# Side chains at the interface of a minibinder and a bacterial UPF0102 protein

The target, UPF0102 protein C7373_102202: MNGGAARLLGRWGEAVAAEDLRRKGWRLVAAGWQCRFGEIDLIAENSKYITFIEVKLRKNADFAPARAAVDRRKQERLRTSAELYLSQHPTDLQPRFDVAEVYAPDGIATRAPEIIYIEDAF

The starting binder, 89 residues long: HKSLEEEADEAADAAAEVLRIILKGYEEDIDAKEVYEEIVRFLAEKFGETPEEFFERALRLAAELDNPELRAQASTARYYYREVKEAAQ

Structure prediction before any mutation:
Amino acid sequence: MNGGAARLLGRWGEAVAAEDLRRKGWRLVAAGWQCRFGEIDLIAENSKYITFIEVKLRKNADFAPARAAVDRRKQERLRTSAELYLSQHPTDLQPRFDVAEVYAPDGIATRAPEIIYIEDAF
Amino acid sequence: HKSLEEEADEAADAAAEVLRIILKGYEEDIDAKEVYEEIVRFLAEKFGETPEEFFERALRLAAELDNPELRAQASTARYYYREVKEAAQ
């Protein structure tokens, strides 16, 4: 069963963030949306924005308290993937790229993990 | 008498324990059949339920209470349980 731990933890972080977004009034459009250019972790809408969200799982806030880094190659793949999504699903909503940091000091045993959203992260 | 919220907390803790069992299986390269059997044993001992019965109840409870934590824990645990069960044959 080796090699599955990172995938499990990533999927858990995405599920946690997805449920928090729903509670905050966002409509989840897609999770794990895949195309030939990559994967978008979450896609969500509200009355003004459609946001393409990268979810990052963190053990604590001390490493990146103000902003999360997504490397440039990943940013380019996310932008290209988002452009493809929008060409297939036209919308009047303003596109935005966000990062959701899920702080889980006890991993999946963390109850009510804190989530910090970095809006317009790139 | 156990409140619905207490049931939800117990279910969320149990779903997290199922995830912990699976995560340990990945980290230590434990045979999928052994991981599957541990999940079955844990839920039978704790609730007298099969994993399928537990996940159905947990997700129904999450919907009834609008409980995002339970929904996230239970849905993730069910997804990986199904992969473990398939790998265990």
């Amino acid at each position: 069963m080796n090699g599955g731990a990172a995938r499990l933890l990533g999927r858990w972080g995405e599920a946690v963030a997805a449920e928090d977004l729903r509670r905050k009034g966002w409509r989840l459009v897609a999770a794990g949306w895949q195309c030939r250019f990559g994967e978008i972790d979450l896609i969500a809408e509200n009355s003004k924005y459609i946001t393409f969200i990268e979810v990052k799982l963190r053990k604590n806030a001390d490493f990146a308290p103000a902003r999360a880094a997504v490397d440039r190659r990943k940013q380019e793949r996310l932008r290209t993937s988002a452009e493809l999504y929008l060409s297939q699903h036209p919308t009047d909503l303003q596109p935005r790229f966000d990062v959701a940091e899920v702080y889980a000091p006890d991993g999946i045993a963390t109850r009510a993990p804190e989530i910090i959203y970095i809006e317009d992260a790139f | 008498h156990k409140s619905l919220e207490e049931e939800a907390d117990e279910a969320a803790d149990a779903a997290a324990e199922v995830l912990r069992i699976i995560l340990k299986g990945y980290e230590e390269d434990i045979d999928a059949k052994e991981v599957y059997e541990e999940i079955v044993r844990f839920l039978a001992e704790k609730f007298g339920e099969t994993p399928e019965e537990f996940f159905e109840r947990a997700l129904r409870l999450a919907a009834e209470l609008d409980n995002p934590e339970l929904r996230a824990q239970a849905s993730t645990a069910r997804y990986y349980y199904r992969e473990v069960k398939e790998a265990a044959q």

The site centers on the target's N-terminal helix, where nonpolar L8, W12, A15 and V16 lie beside charged R7, R11 and E19. The target's N-terminal tip and its loop from I108 to P113 complete the surface. The binder meets it mainly with helices 1 and 4.

All structures here are predicted, and every effect on binding is a model's judgment of the interface rather than a measurement. Each trial mutates the reference, meaning the best binder so far, and is compared with it.

## Helix 1 and the ends of the site

Problem 1. Binder L19, in helix 1, rests on target L8, and binder V35, in helix 2, on target M1. What do L19→M and V35→I do?

Solution. Computed binding goes down. The variant cannot be placed reliably on the target, so no new contacts explain why these conservative mutations hurt.

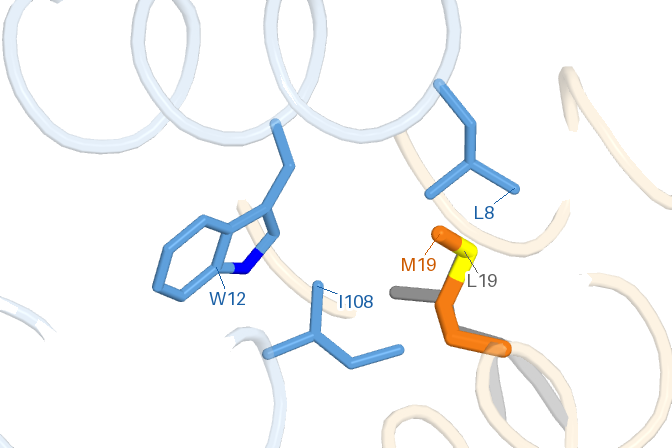
L19→M overlaid on the reference pose near target L8, W12 and I108, with the old side chain gray, the new one orange and target residues blue. In every panel, a dashed line is a polar contact in that particular model; the text follows the consensus of the predictions, so the two can differ.

Problem 2. Binder Y26 covers target M1, G4, A5 and L8, while binder loop residue I30 grazes M1. In helix 4, Y80 lies against target R7, L8 and R11, hydrogen bonding to the backbone of the first two. How do Y26→D, I30→F and Y80→K fare?

Solution. They are predicted to diminish binding greatly. The binding geometry is uncertain, but replacing aromatic rings with charges plausibly strips nonpolar cover from target L8.

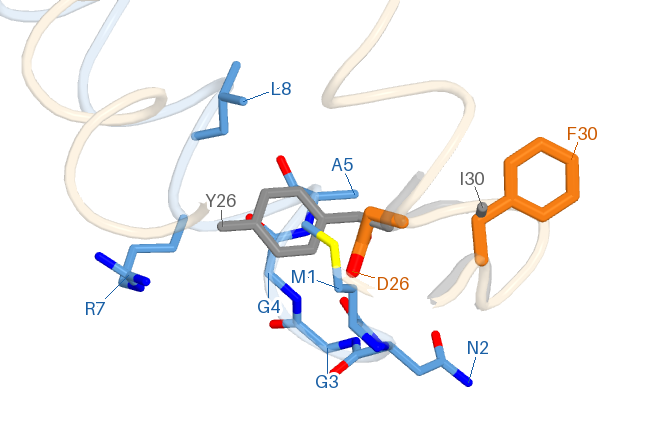
Y26→D and I30→F overlaid on the reference pose near target M1, G4, A5 and L8.

Problem 3. Binder D9 in helix 1 and E69 in helix 4 form salt bridges with target R111, and binder L19 touches target L8. What follows from D9→E, L19→F and E69→N?

Solution. The set is computed to be strongly unfavorable, and no dependable structure emerges. Neutral asparagine cannot keep a salt bridge, though either larger side chain could also be responsible.

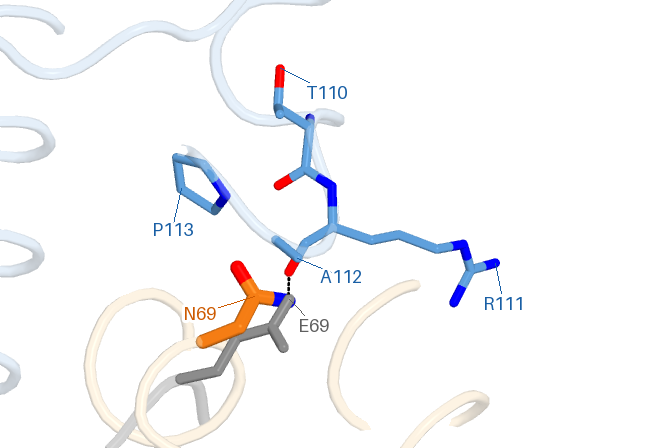
E69→N beside target T110, R111, A112 and P113.

Problem 4. Binder Y26 and Y80 both contact target L8 and its neighbors. What happens with Y26→L and Y80→M?

Solution. Computed binding goes down sharply, leaving the new contacts unclear. Both replacements are hydrophobic, which suggests that ring shape or size matters at one position or both.

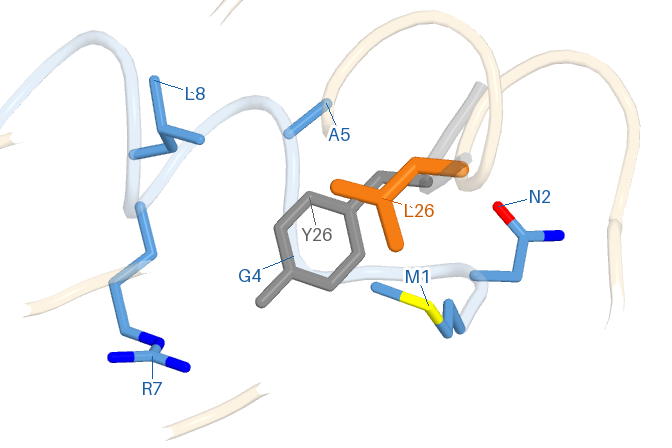
Y26→L overlaid on the reference pose near target M1, G4, A5 and L8.

## Around the target helix

Problem 5. In helix 4, binder R71 forms a salt bridge with target E19, and binder A72 sits against target A15 and V16. What is the effect of R71→N and A72→F?

Solution. The pair is computed to be unfavorable. Without a trustworthy structure, a lost charge pair and crowding by phenylalanine are both plausible causes.

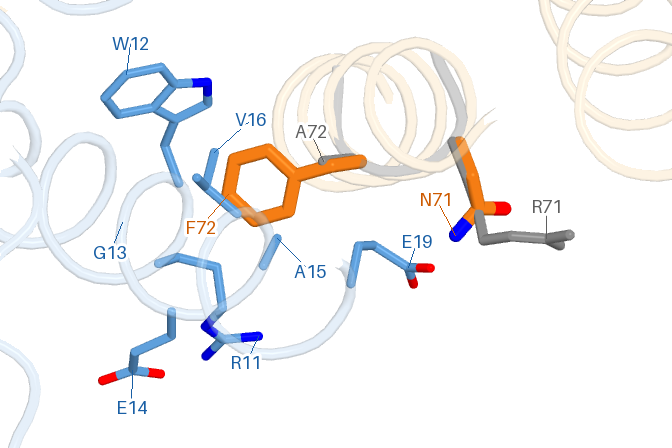
R71→N and A72→F overlaid on the reference pose near target A15, V16 and E19.

Problem 6. Along binder helix 1, D9 pairs with target R111, G25 brushes target M1, and Y26 covers the start of the target helix. How do D9→H, G25→A and Y26→M compare?

Solution. Computed binding goes far down, and the binder's placement is uncertain. The loss of an acid or a ring could explain it, as could the added methyl group.

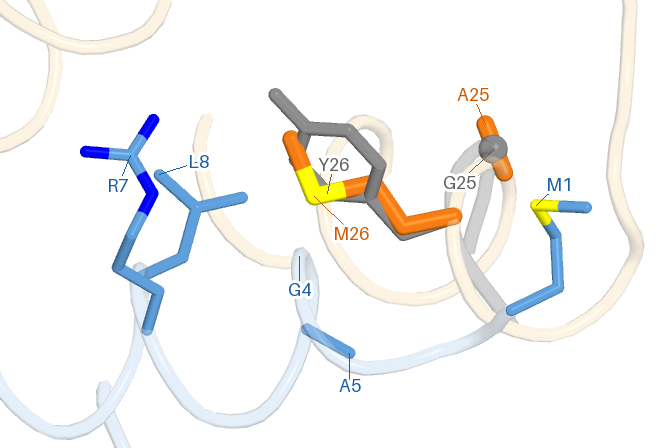
Y26→M and G25→A beside target M1, G4, A5 and L8.

Problem 7. Binder Q73, in helix 4, leans on target W12 and hydrogen bonds both to it and to the backbone of target I108. What does Q73→H do?

Solution. This mutation is predicted to diminish binding. Its contacts cannot be assigned with confidence, but rigid histidine may meet those partners less easily than flexible glutamine.

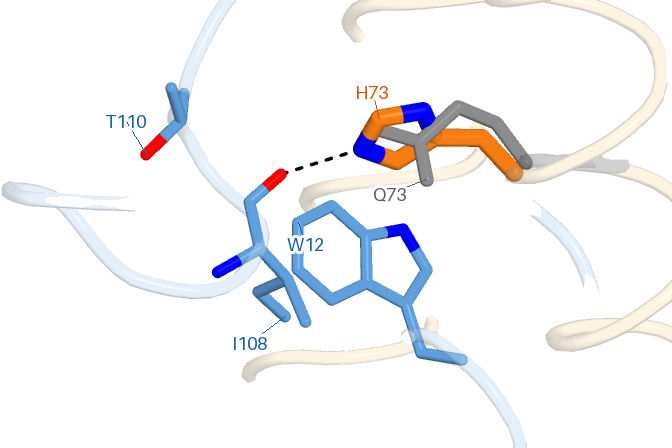
Q73→H beside target W12, I108 and T110.

Problem 8. Binder D13, in helix 1, forms a salt bridge with target R111, and binder T76, in helix 4, touches target W12. What comes of D13→G and T76→Y?

Solution. Together they are computed to be highly unfavorable, with no reliable pose. Glycine removes a charge and may loosen the helix, while tyrosine may be too bulky beside target W12.

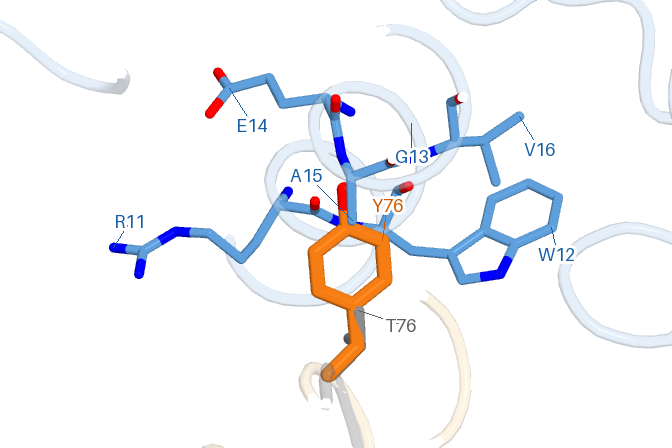
T76→Y overlaid on the reference pose near target R11, W12 and A15.

Problem 9. Binder Y79 only skims target R7. Its neighbor Y80 contacts target R7, L8 and R11 and hydrogen bonds to the backbone there. What do Y79→R and Y80→F do?

Solution. Computed binding goes up sharply, and this variant becomes the reference. F80 keeps the packing without the hydrogen bonds, while R79 lies against target R11 despite their like charges. The ring may sit better without its hydroxyl, although this trial cannot separate the mutations.

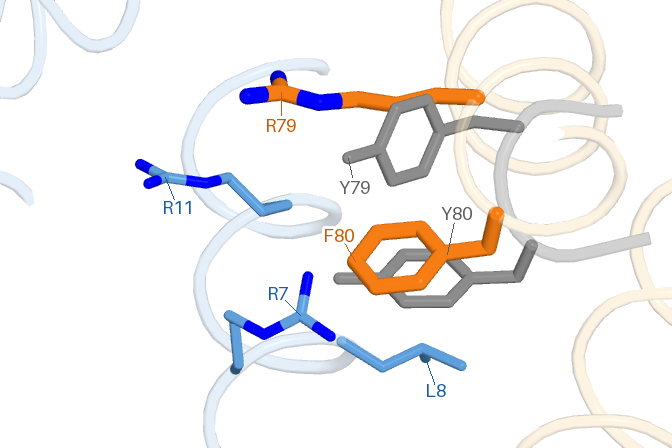
Y79→R and Y80→F beside target R7, L8 and R11.

Problem 10. Binder E69 lies along target R111 in a salt bridge, and binder T76 meets target W12. How do E69→D and T76→M fare?

Solution. They are predicted to diminish binding greatly. D69 keeps the bridge and adds packing and a backbone hydrogen bond at target A112, while M76 reaches target R11, W12 and A15. However, binder L19, A72 and R79 lose their packing against target L8, A15 and R11, respectively. The local gains may come at the cost of unseating the binder elsewhere.

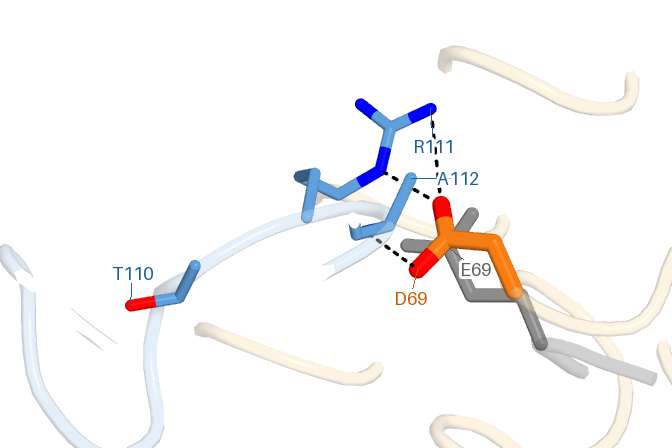
E69→D beside target T110, R111 and A112.

## The patch around target L8

Problem 11. Binder F80 nestles among target R7, L8 and R11. What happens with F80→Y alone?

Solution. Computed binding goes down steeply, and the pose becomes uncertain. Only a hydroxyl differs, so F80 probably accounts for much of the gain in trial 9. Burying that polar group may cost more than its hydrogen bonds repay.

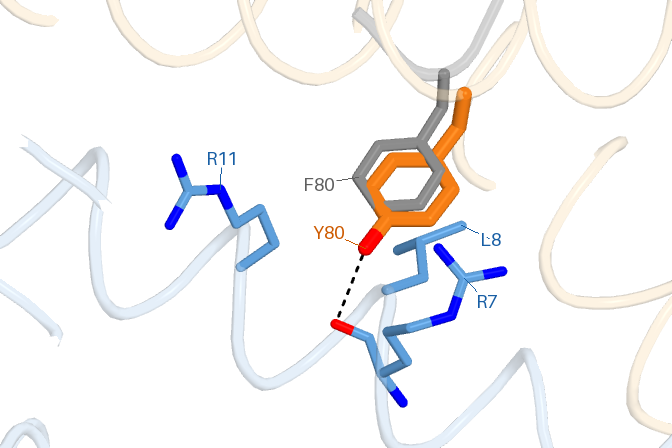
F80→Y beside target R7, L8 and R11.

Problem 12. Binder L23 touches target A5 and L9, binder Y26 covers target L8 and nearby residues, and binder V35 sits by target M1 in the starting model. What follows from L23→I, Y26→L and V35→F?

Solution. The combination is computed to be very unfavorable, and its contacts are unresolved. Removal of Y26 is a suspect shared with earlier trials, though it again comes with other mutations.

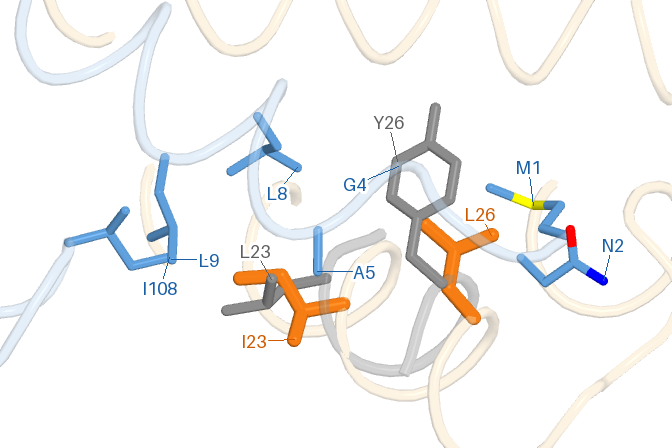
Y26→L and L23→I overlaid on the reference pose near target G4, A5, L8 and L9.

Problem 13. Binder L19 now touches target L8 and I108, binder I30 shares a backbone hydrogen bond with target M1, and binder F80 contacts target R7, L8 and R11. What do L19→A, I30→V and F80→D do?

Solution. Computed binding goes far down. No dependable pose results, but alanine likely leaves a gap, and aspartate would put a charge against nonpolar target L8.

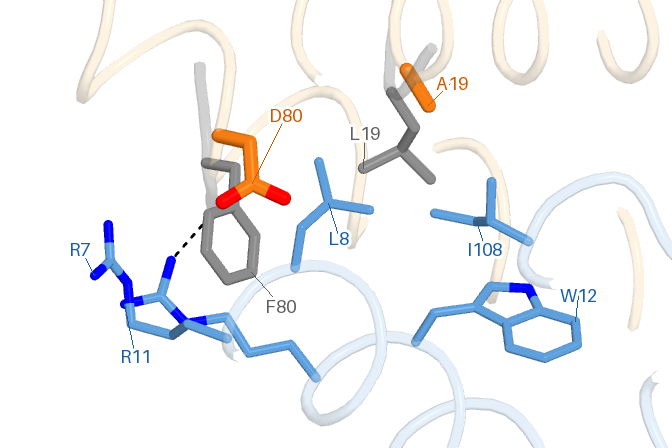
F80→D and L19→A beside target R7, L8, R11 and I108.

## Between the target helix and loop

Problem 14. Binder Q73 links target W12 and the backbone of target I108 through hydrogen bonds. How does Q73→Y fare?

Solution. It is predicted to boost binding and joins the reference. Y73 fits against target W12, I108 and R111 and hydrogen bonds to the backbone of target I108 and T110. Elsewhere, binder D66 gains a salt bridge with target R22. The ring seems to fill the space between helix and loop while delivering its hydroxyl to the loop backbone.

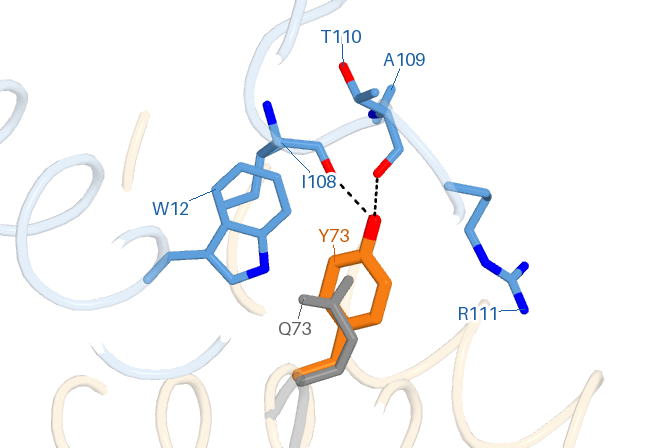
Q73→Y beside target W12, I108, T110 and R111.

Problem 15. In helix 1, binder R20 has no consistent partner, and binder L23 touches target A5 and L9. Binder R79 lies against target R11. What is the effect of R20→L, L23→E and R79→E?

Solution. The set is computed to be favorable, and all three mutations enter the reference. L20 rests on target I108, and E79 forms a salt bridge with target R11. E23 only grazes the target, and binder D66 loses its bridge. New packing and the switch from repulsion to attraction plausibly outweigh the losses, but no mutation is isolated.

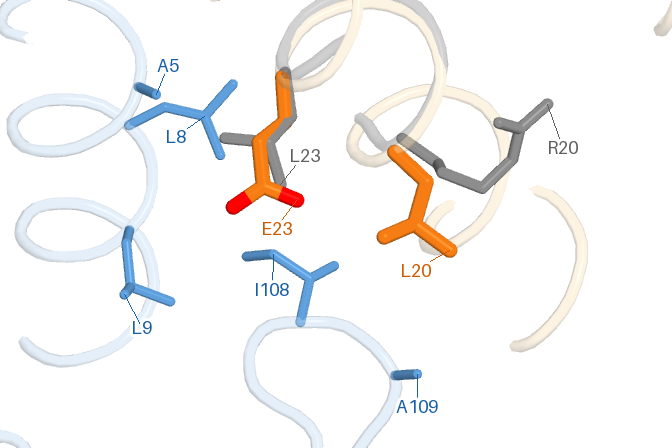
L23→E and R20→L beside target A5, L8, L9 and I108.

Problem 16. Binder T76 meets target W12, and binder F80 meets target R7, L8 and R11. What comes of T76→L and F80→K?

Solution. Computed binding goes down sharply, with no reliable placement. Leucine may crowd the tryptophan, while lysine would trade a ring for a positive charge near the target's arginines.

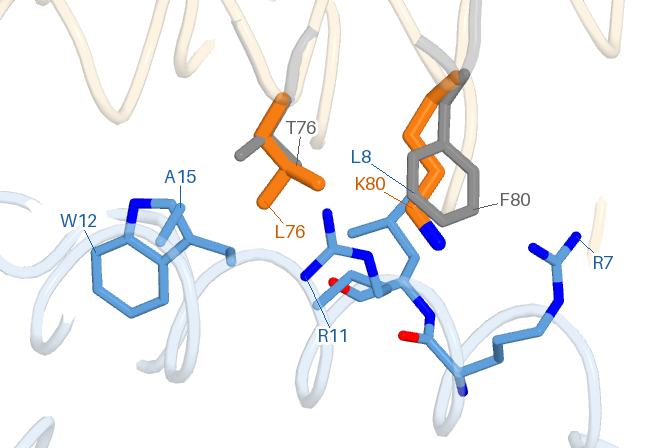
T76→L and F80→K overlaid on the reference pose near target R7, L8, R11 and W12.

Problem 17. Binder Y73 touches target W12, I108 and R111 and hydrogen bonds to the loop backbone. What does Y73→K do?

Solution. Lysine is computed to be unfavorable. It contacts only target W12, and binder L20 and P68 lose their contacts with target I108 and R23, respectively. A flexible, positive side chain apparently cannot hold the loop as tyrosine does.

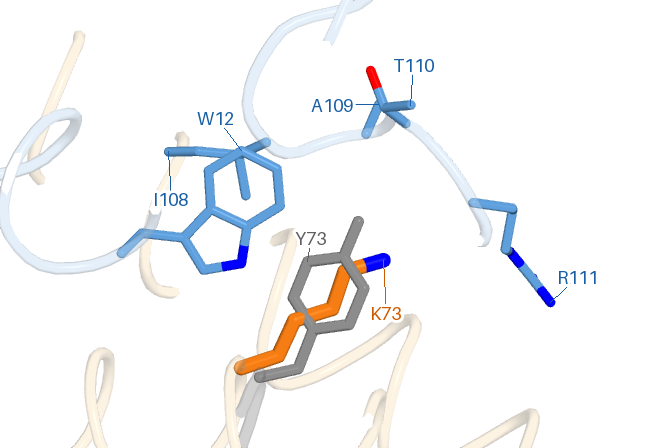
Y73→K beside target W12, I108, T110 and R111.

Problem 18. Binder P68, in helix 4, rests on target E19 and R23, while binder Y73 spans target W12 and the loop. How do P68→S and Y73→H fare?

Solution. The pair is predicted to diminish binding greatly. S68 retains only target R23. H73 touches target W12 and hydrogen bonds to it and the I108 backbone, but does not pack against the loop. Binder E23 gains contact with target I108, and binder D66 again bridges to target R22, apparently too little to offset the lost packing.

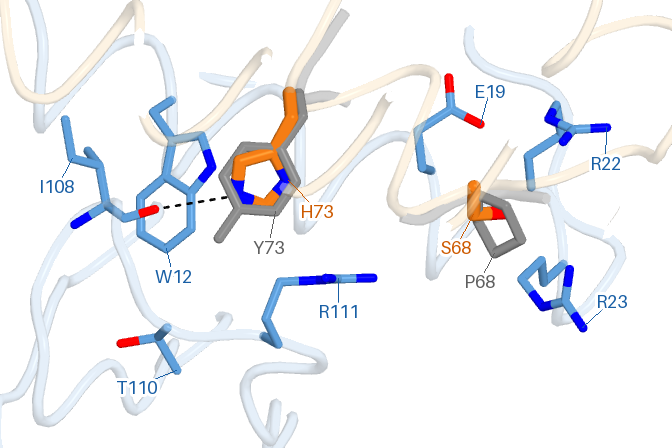
Y73→H and P68→S beside target W12, E19, R23 and I108.

## What the target wants from a binder

The best design comes from trial 15, with computed binding far above the start. Its net mutations are R20→L, L23→E, Q73→Y, Y79→E and Y80→F.

Its sequence: HKSLEEEADEAADAAAEVLLIIEKGYEEDIDAKEVYEEIVRFLAEKFGETPEEFFERALRLAAELDNPELRAYASTAREFYREVKEAAQ

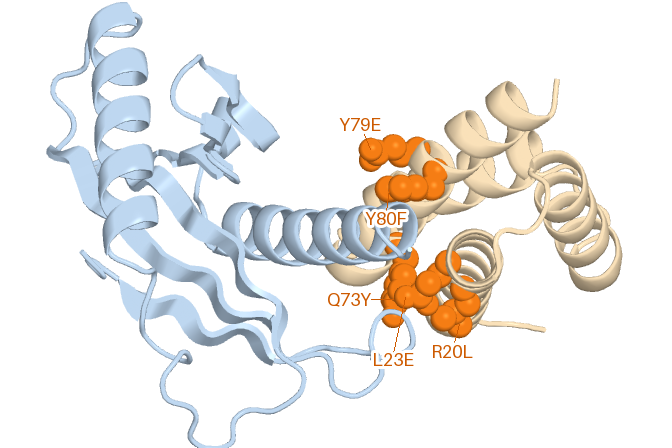
The final complex, with the target pale blue, the binder pale orange and side chains that differ from the start as orange spheres.

The predictions most clearly favor phenylalanine at binder position 80, against target R7, L8 and R11, and tyrosine at position 73, between target W12 and the loop. Single mutations support both choices. A hydroxyl appears to suit the loop backbone but is disfavored against the helix.

With less certainty, because the evidence comes from combined mutations, the predictions favor binder Y26, L19 and L20 as cover for target L8 and I108. They favor compact A72 and T76 against the target helix, with P68 beside them. They also favor complementary charges: binder D9, D13 and E69 around target R111, binder E79 opposite target R11, and binder R71 opposite target E19. Binder I22 on target L8 and binder E83 on target R7 persist but are untested.

The predictions argue against tyrosine or a charge at position 80, histidine or lysine at 73, extra bulk at 72 or 76, and removal of the ring at 26. They also caution that extra contacts at one position can accompany a poorer fit overall.